The starting design is a 63-residue minibinder with two helices, set against the pentacotripeptide-repeat region of a PRORP domain-containing protein from flowering plants (Mesangiospermae).

Target sequence: MYSKCGSMDNTFMVFNKKPNPNLTSWNIMITWLAKNGLGEDAIDLFNEFKKAGLKPDGQMFIGVFHACSVLEDTTEGLLHFESMSKDYGIVPTIDHYVSVVDMLGSTGYLEEALEFIEKMPLMSIFRKP

Starting binder sequence: QSKKKAKKYLEKIQALMQLAWKIFQKAAKKSGGKDDEKYKKRAEKALKKYEKELKVIIYYLEQ

Predicted complex (target, then binder):
């Protein structure tokens, strides 16, 4: 057998053999695909996750935004940001806003990124009693 | 424990502010300098809220 490319192929093969991957496994794979430039594969896997009737968490959307940035598909990324709160009741964190602002800025949508920055809610751990 | 979480939050706010400044600078440059003062004022207003949070966090970290 010829040598395989990197550890990415091995991890993908292990994930595909799991009969019932848990949320953490889905998150690891989606994030890994996005960080390795495989944005389409990351989005396809996210769609499979949703088709399985599973509920995304906030961390999964970080991976989704990164994938959309890699694909330069800012419209898709913004739809997912809206869906996160509207469809799944997930309150955006500072990490989510940073991801979307970075996506918009890196794809040339500067005015949209500025509007996001200007609308970003103030969040602080020191406001909680 | 609590200070460790506060330090991580401080770092995230600082990173956000740096990213925001970078984007405001790019937008001002793309306007050809015509709107430099407009973008400077927008940036200062938007980031002032986060600077207030930084000051509170820094005060607690220094206690």
């Amino acid at each position: 057998m010829y040598s395989k490319c990197g550890s990415m192929d091995n991890t993908f093969m292990v994930f595909n053999k799991k009969p019932n991957p848990n949320l953490t496994s889905w998150n690891i794979m989606i994030t890994w695909l996005a960080k390795n430039g495989l944005g389409e594969d990351a989005i396809d896997l996210f769609n499979e996750f949703k088709k399985a009737g599973l509920k995304p968490d906030g961390q999964m959307f970080i991976g989704v935004f990164h994938a959309c940035s890699v694909l330069e598909d800012t419209t898709e990324g913004l739809l997912h940001f809206e869906s996160m709160s509207k469809d799944y009741g997930i309150v955006p964190t500072i990490d989510h806003y940073v991801s979307v602002v970075d996506m918009l800025g890196s794809t040339g949508y500067l005015e949209e990124a500025l509007e996001f920055i200007e609308k970003m809610p103030l969040m602080s751990i020191f406001r909680k009693p | 424990q609590s200070k460790k979480k506060a330090k991580k939050y401080l770092e995230k706010i600082q990173a956000l502010m740096q990213l925001a400044w970078k984007i405001f600078q790019k937008a001002a440059k793309k306007s050809g300098g015509k709107d430099d003062e407009k973008y400077k004022k927008r940036a200062e207003k938007a980031l002032k809220k986060y600077e207030k949070e930084l000051k509170v966090i820094i005060y607690y970290l220094e206690q």

The binder's first helix lies along a largely helical, hydrophobic surface of the target. Its Tyr9, Leu16, Leu19, Ala20, Ile23, Phe24 and Ala27 cover a strip that includes the target's Ile94, Val98, Val101, Leu110, Leu114 and Ile117, while its Lys12 pairs with the target's Asp95. From the second helix, Arg42 reaches the target's Glu111 and Glu118, and residues from Tyr50 to Tyr60 rest against the target's Met120, Leu122 and Phe126.

All structures and effects described here come from computational prediction, and real binding may differ. Each mutant is built on the running best and compared with it, and every change is to the binder.

## Mutant 1: R42A

R42A, in the second helix, is predicted to be strongly deleterious. Arginine forms salt bridges with the target's Glu111 and Glu118, which the methyl group of alanine cannot replace. The mutant has no reliably modelled pose, suggesting that this charge pairing helps hold the binder in place.

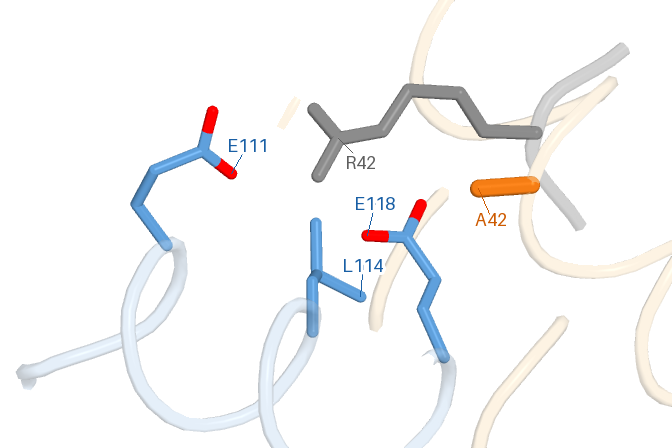
R42A laid onto the earlier pose, with the old side chain in gray, the new one in orange, and the target's Glu111, Leu114 and Glu118 in blue. The close-ups each come from a single predicted structure, whose polar contacts are dashed; the description keeps to bonds found in a majority of the models.

## Mutant 2: A6W and E53Q

Together, A6W and E53Q are predicted to be neutral. Ala6, in the first helix, packs against the target's Phe126, but the much larger tryptophan only grazes it. Gln53, in the second, likewise loosens glutamate's contact with the target's Leu122. The binder's Tyr39 gains a hydrogen bond to the target's Glu111, possibly offsetting these losses.

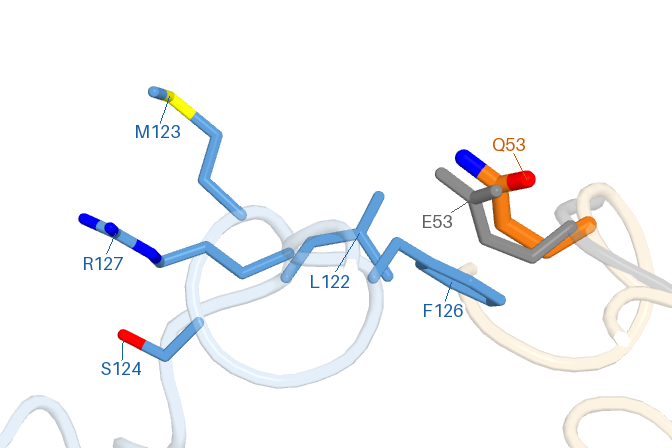
E53Q beside the target's Leu122, Phe126 and Arg127.

## Mutant 3: Y9F and I23K

The first-helix changes Y9F and I23K are predicted to be highly deleterious in combination. Tyr9 had packed against the target's Ile94, Met123 and Ile125 and hydrogen-bonded to the Met123 backbone, while Ile23 sat among the target's Val101, Gly105, Leu110, Ala113 and Leu114. No dependable pose emerges. Placing a charge in that nonpolar patch is a plausible cause, although the lost tyrosine hydroxyl may contribute.

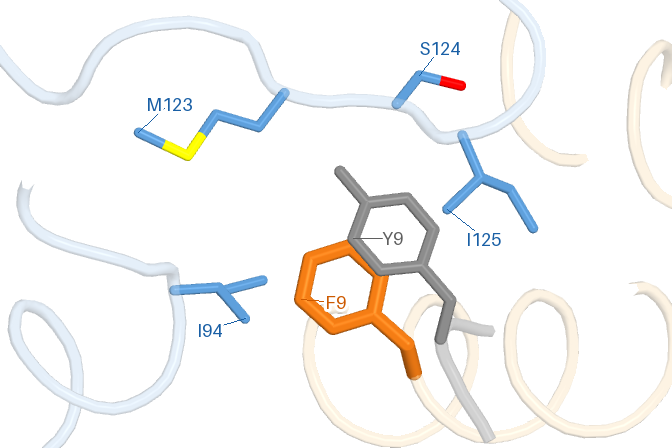
Y9F laid onto the earlier pose, near the target's Ile94, Met123 and Ile125.

## Mutant 4: A46T

A46T, in the second helix, is predicted to be beneficial, and this mutant becomes the running best. Threonine, like alanine, only brushes the target's Ile117 and Glu118. Elsewhere, the binder's Ile23 trades the target's Val101 for Ile117, its Leu16 leaves Val98, and its Tyr39 hydrogen-bonds to Glu111. The larger side chain may subtly reseat the helices, but its own contacts do not explain the gain.

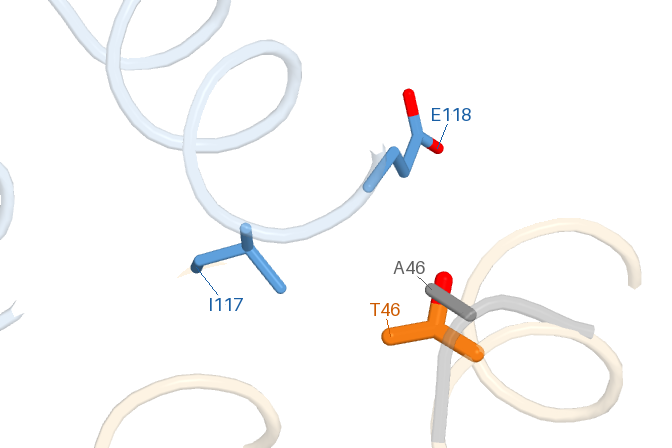
A46T next to the target's Ile117 and Glu118.

## Mutant 5: I13L and R42L

Combining I13L with R42L is predicted to be severely deleterious. Ile13, in the first helix, had made only glancing contact with the target's Ile94, whereas Arg42 paired with the target's Glu111 and Glu118 and lay against Leu114. The mutant's placement is uncertain. Given the effect of R42A, the lost charge is the likelier cause, though I13L is not tested separately.

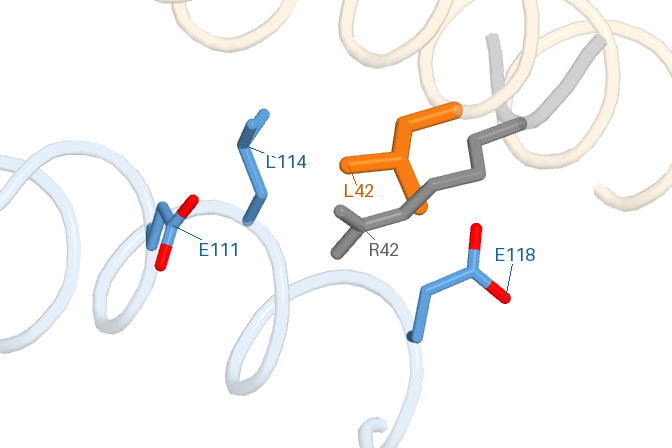
R42L with the target's Glu111, Leu114 and Glu118.

## Mutant 6: K12N

The prediction for K12N, in the first helix, is deleterious. Lysine's salt bridge with the target's Asp95 gives way to a hydrogen bond, and asparagine packs against the target's Ile94. New contacts elsewhere, including the binder's Leu16 with the target's Val98, do not compensate. A short, neutral amide seems a poorer partner for this aspartate.

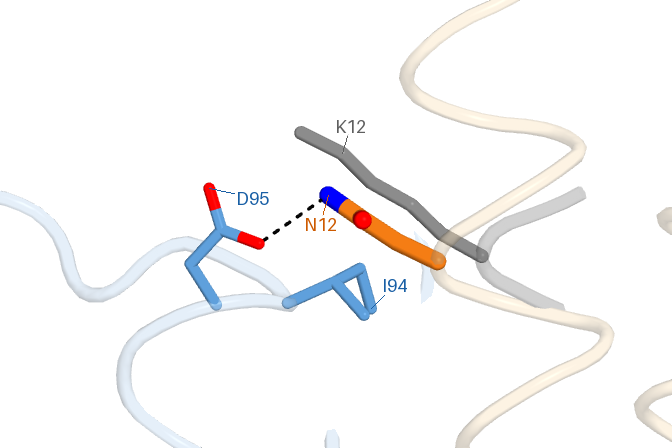
K12N facing the target's Ile94 and Asp95.

## Mutant 7: Y9F and Y60S

Y9F with Y60S is predicted to be deleterious. Phe9 keeps tyrosine's contacts with the target's Ile94 and Phe126 and adds Ile125, but cannot hydrogen-bond to the backbone of the target's Leu122 as Tyr9 does in the running best. Near the end of the second helix, Ser60 loses tyrosine's packing against Phe126. Either loss could be responsible.

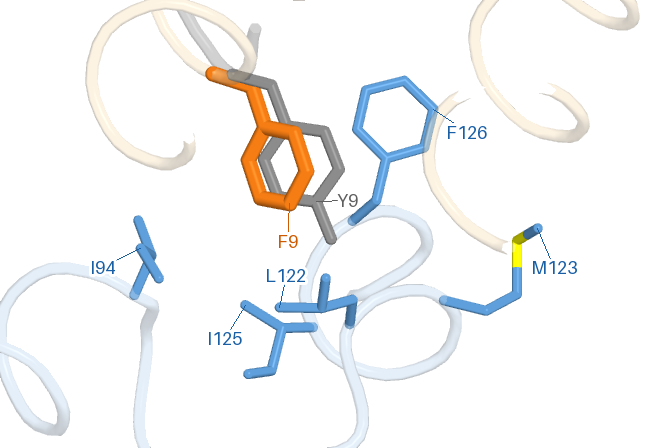
Y9F among the target's Ile94, Leu122, Ile125 and Phe126.

## Mutant 8: R42S

R42S is predicted to be strongly deleterious. Serine hydrogen-bonds to the target's Glu118, but arginine's salt bridges and its packing against the target's Leu114 disappear. As with alanine and leucine, the replacement is shorter and uncharged, so the site appears to need both reach and positive charge.

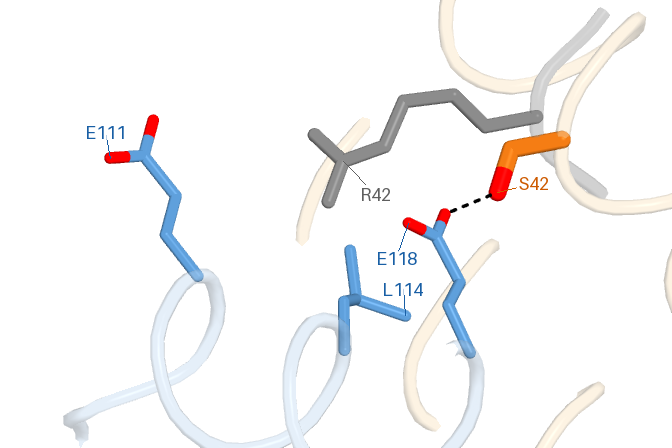
R42S near the target's Glu111, Leu114 and Glu118.

## Mutant 9: Y50F and V56D

The second-helix pair Y50F and V56D is predicted to be neutral. Phe50 retains packing against the target's Ile117 and Leu122 while giving up tyrosine's hydrogen bond to the Ile117 backbone. Val56 had rested on the target's Phe126, whereas aspartate merely skims Phe126 and Lys128. The lost contacts may be minor, or balanced by new packing of the binder's Leu16 against the target's Ile94 and Val98.

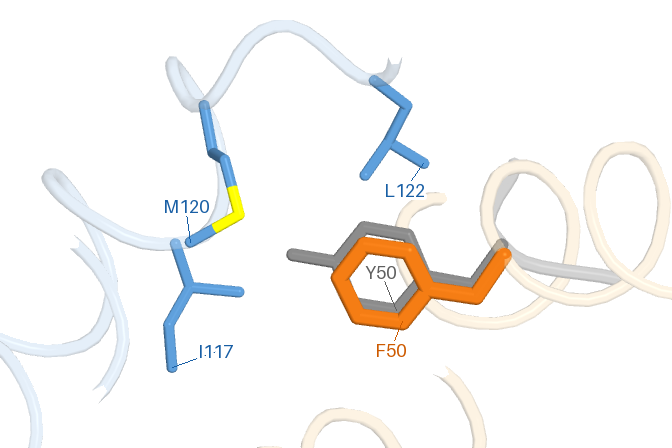
Y50F beside the target's Ile117, Met120 and Leu122.

## Mutant 10: A20F and A27H

A20F and A27H, both in the first helix, are jointly predicted to be very deleterious. Ala20 touches the target's Ile117, and phenylalanine extends to Val101, Ala113 and Leu114. His27 adds the target's Gly108 to alanine's contact with Leu110. However, the binder shifts, pulling its Leu19 off Val101 and its Ile23 off Leu114 and Ile117. One or both rings probably take up more room than this close-fitting face allows.

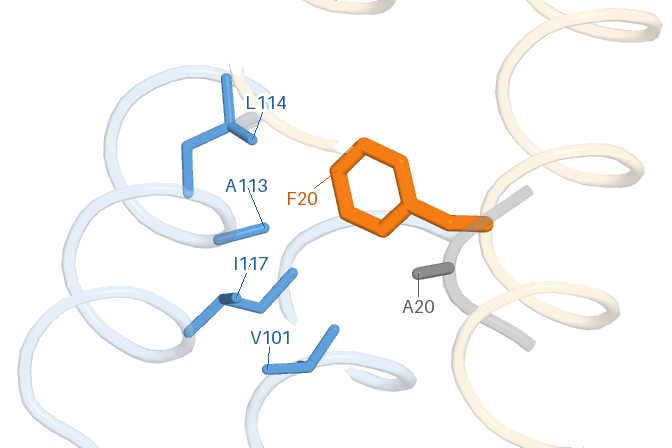
A20F, with the old binder laid onto the new pose, among the target's Val101, Ala113, Leu114 and Ile117.

## Mutant 11: K5D

K5D, near the start of the first helix, is predicted to be neutral. Lysine has no stable contact with the target, and aspartate only grazes the target's Phe126. The binder's Glu53 gains a hydrogen bond to the target's Ser124 backbone without evident benefit. Position 5 seems peripheral enough to tolerate a charge reversal.

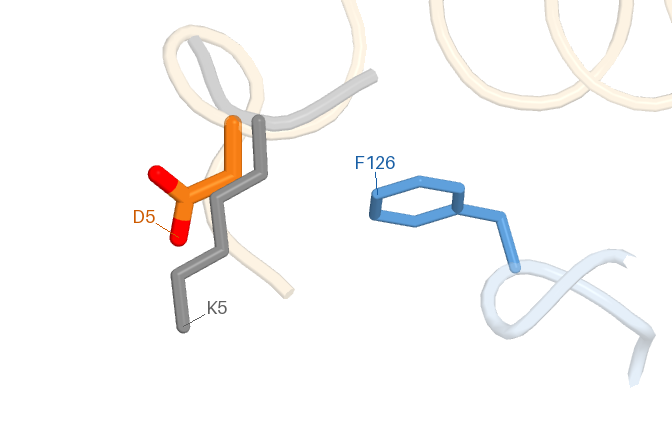
K5D near the target's Phe126.

## Mutant 12: I23M

A neutral effect is predicted for I23M. Methionine preserves isoleucine's packing against the target's Ala113, Leu114 and Ile117 and also reaches Gly105. The patch evidently accepts another hydrophobic side chain of similar size, but with no advantage the running best keeps isoleucine.

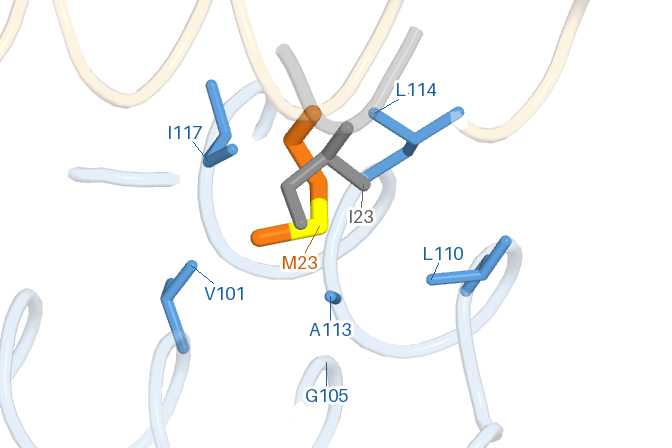
I23M against the target's Gly105, Ala113, Leu114 and Ile117.

## Mutant 13: Y9L and F24Y

Y9L and F24Y, in the first helix, are together predicted to be beneficial, and both join A46T in the running best. Leu9 maintains packing against the target's Ile94 and Phe126 without tyrosine's hydrogen bond to the Leu122 backbone. Tyr24 stays on the target's Leu114, and its added hydroxyl hydrogen-bonds to Glu118. The binder's Ile13 also reaches Phe126, while its Ala6 loses that contact. The new hydrogen bond or the repacking could account for the gain, and neither change is isolated.

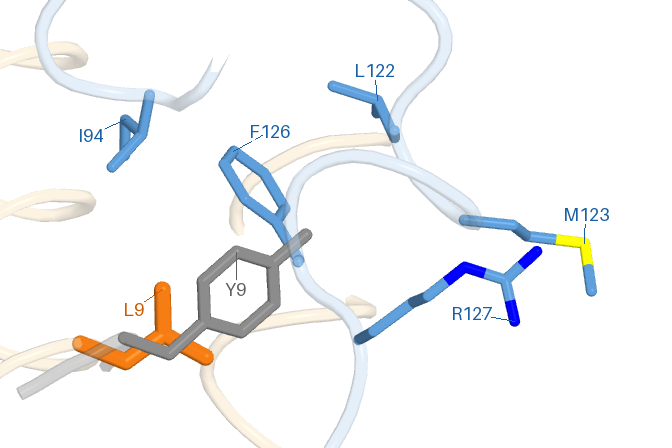
Y9L with the target's Ile94, Leu122 and Phe126.

## Mutant 14: K12R and V56T

The pairing of K12R with V56T is predicted to be strongly deleterious. Arg12 retains lysine's salt bridge with the target's Asp95 and its contact with Ile94, though it no longer packs against Asp95. Neither valine nor threonine at position 56 steadily touches the target, and the binder's Glu53 loses contact with the target's Phe126. These small differences do not explain so large an effect.

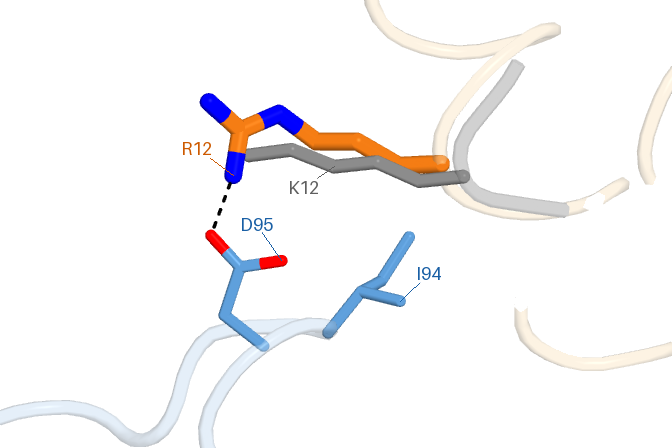
K12R facing the target's Ile94 and Asp95.

## Mutant 15: K30R and Y50F

K30R with Y50F is predicted to be beneficial, and both changes pass into the running best. Lys30, in the first helix, only brushes the target's Gly108 and Leu110. Arginine packs against Leu110 and hydrogen-bonds to the backbone of Gly108, a loop residue. Phe50 keeps its predecessor's packing against the target's Ile117, Leu122 and Phe126 but loses the Ile117 hydrogen bond. Since Y50F was earlier part of a neutral pair, Arg30 is the likelier contributor, although it is never tested alone.

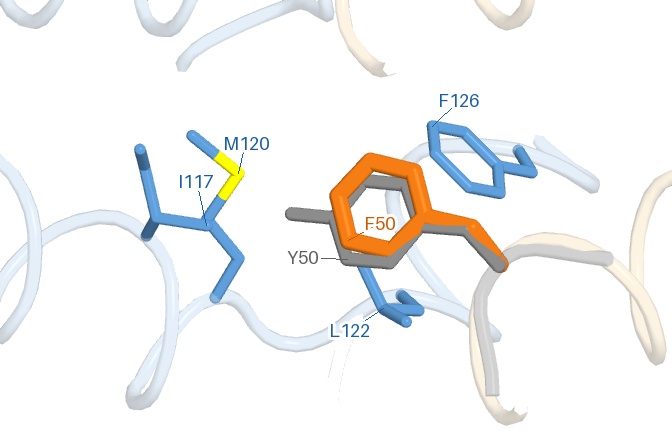
Y50F among the target's Ile117, Leu122 and Phe126.

## Mutant 16: A27L

A27L is predicted to be highly deleterious. Leucine adds the target's Leu114 to alanine's contact with Leu110, but the binder's Ile23 leaves the target's Ala113, and its Arg30 loses hold of Gly108 and Leu110. The extra bulk probably props the helix away from the target, consistent with the earlier mutant containing His27.

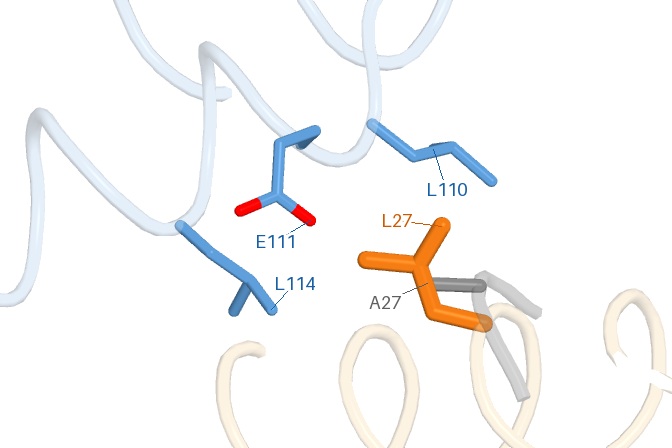
A27L beside the target's Leu110, Glu111 and Leu114.

## What the target wants from a binder

The best design overall is mutant 15, which carries Y9L, F24Y, K30R, A46T and Y50F. It is predicted to be a large improvement on the start, with a confidently modelled interface.

Final binder sequence: QSKKKAKKLLEKIQALMQLAWKIYQKAAKRSGGKDDEKYKKRAEKTLKKFEKELKVIIYYLEQ

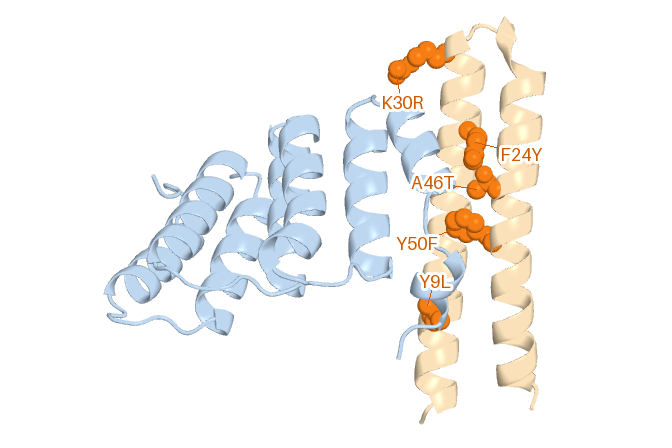
The final complex, with the target in pale blue, the binder in pale orange, and side chains that differ from the start as orange spheres.

The predictions favor a close-fitting hydrophobic face on the binder, formed by Leu9, Ile13, Leu16, Leu19, Ile23 and Phe50, with methionine also acceptable at position 23. Small residues are favored at position 27 and probably at 20. Threonine is preferred to alanine at 46, for reasons that remain unclear.

Around this face, the predictions favor partners for the target's acidic residues. The clearest is the binder's Arg42, spanning Glu111 and Glu118, followed by its Lys12 at Asp95. In the best design, the binder's Tyr24 and Tyr39 add hydrogen bonds to those glutamates, Arg30 holds the Gly108 backbone, and Glu53 pairs with the target's Arg127.

The changes to avoid are those that remove the charge at binder position 42 or 12, or add bulk at 27. Lysine at 23, phenylalanine at 20 and arginine at 12 are also suspect, although each appears only alongside another change.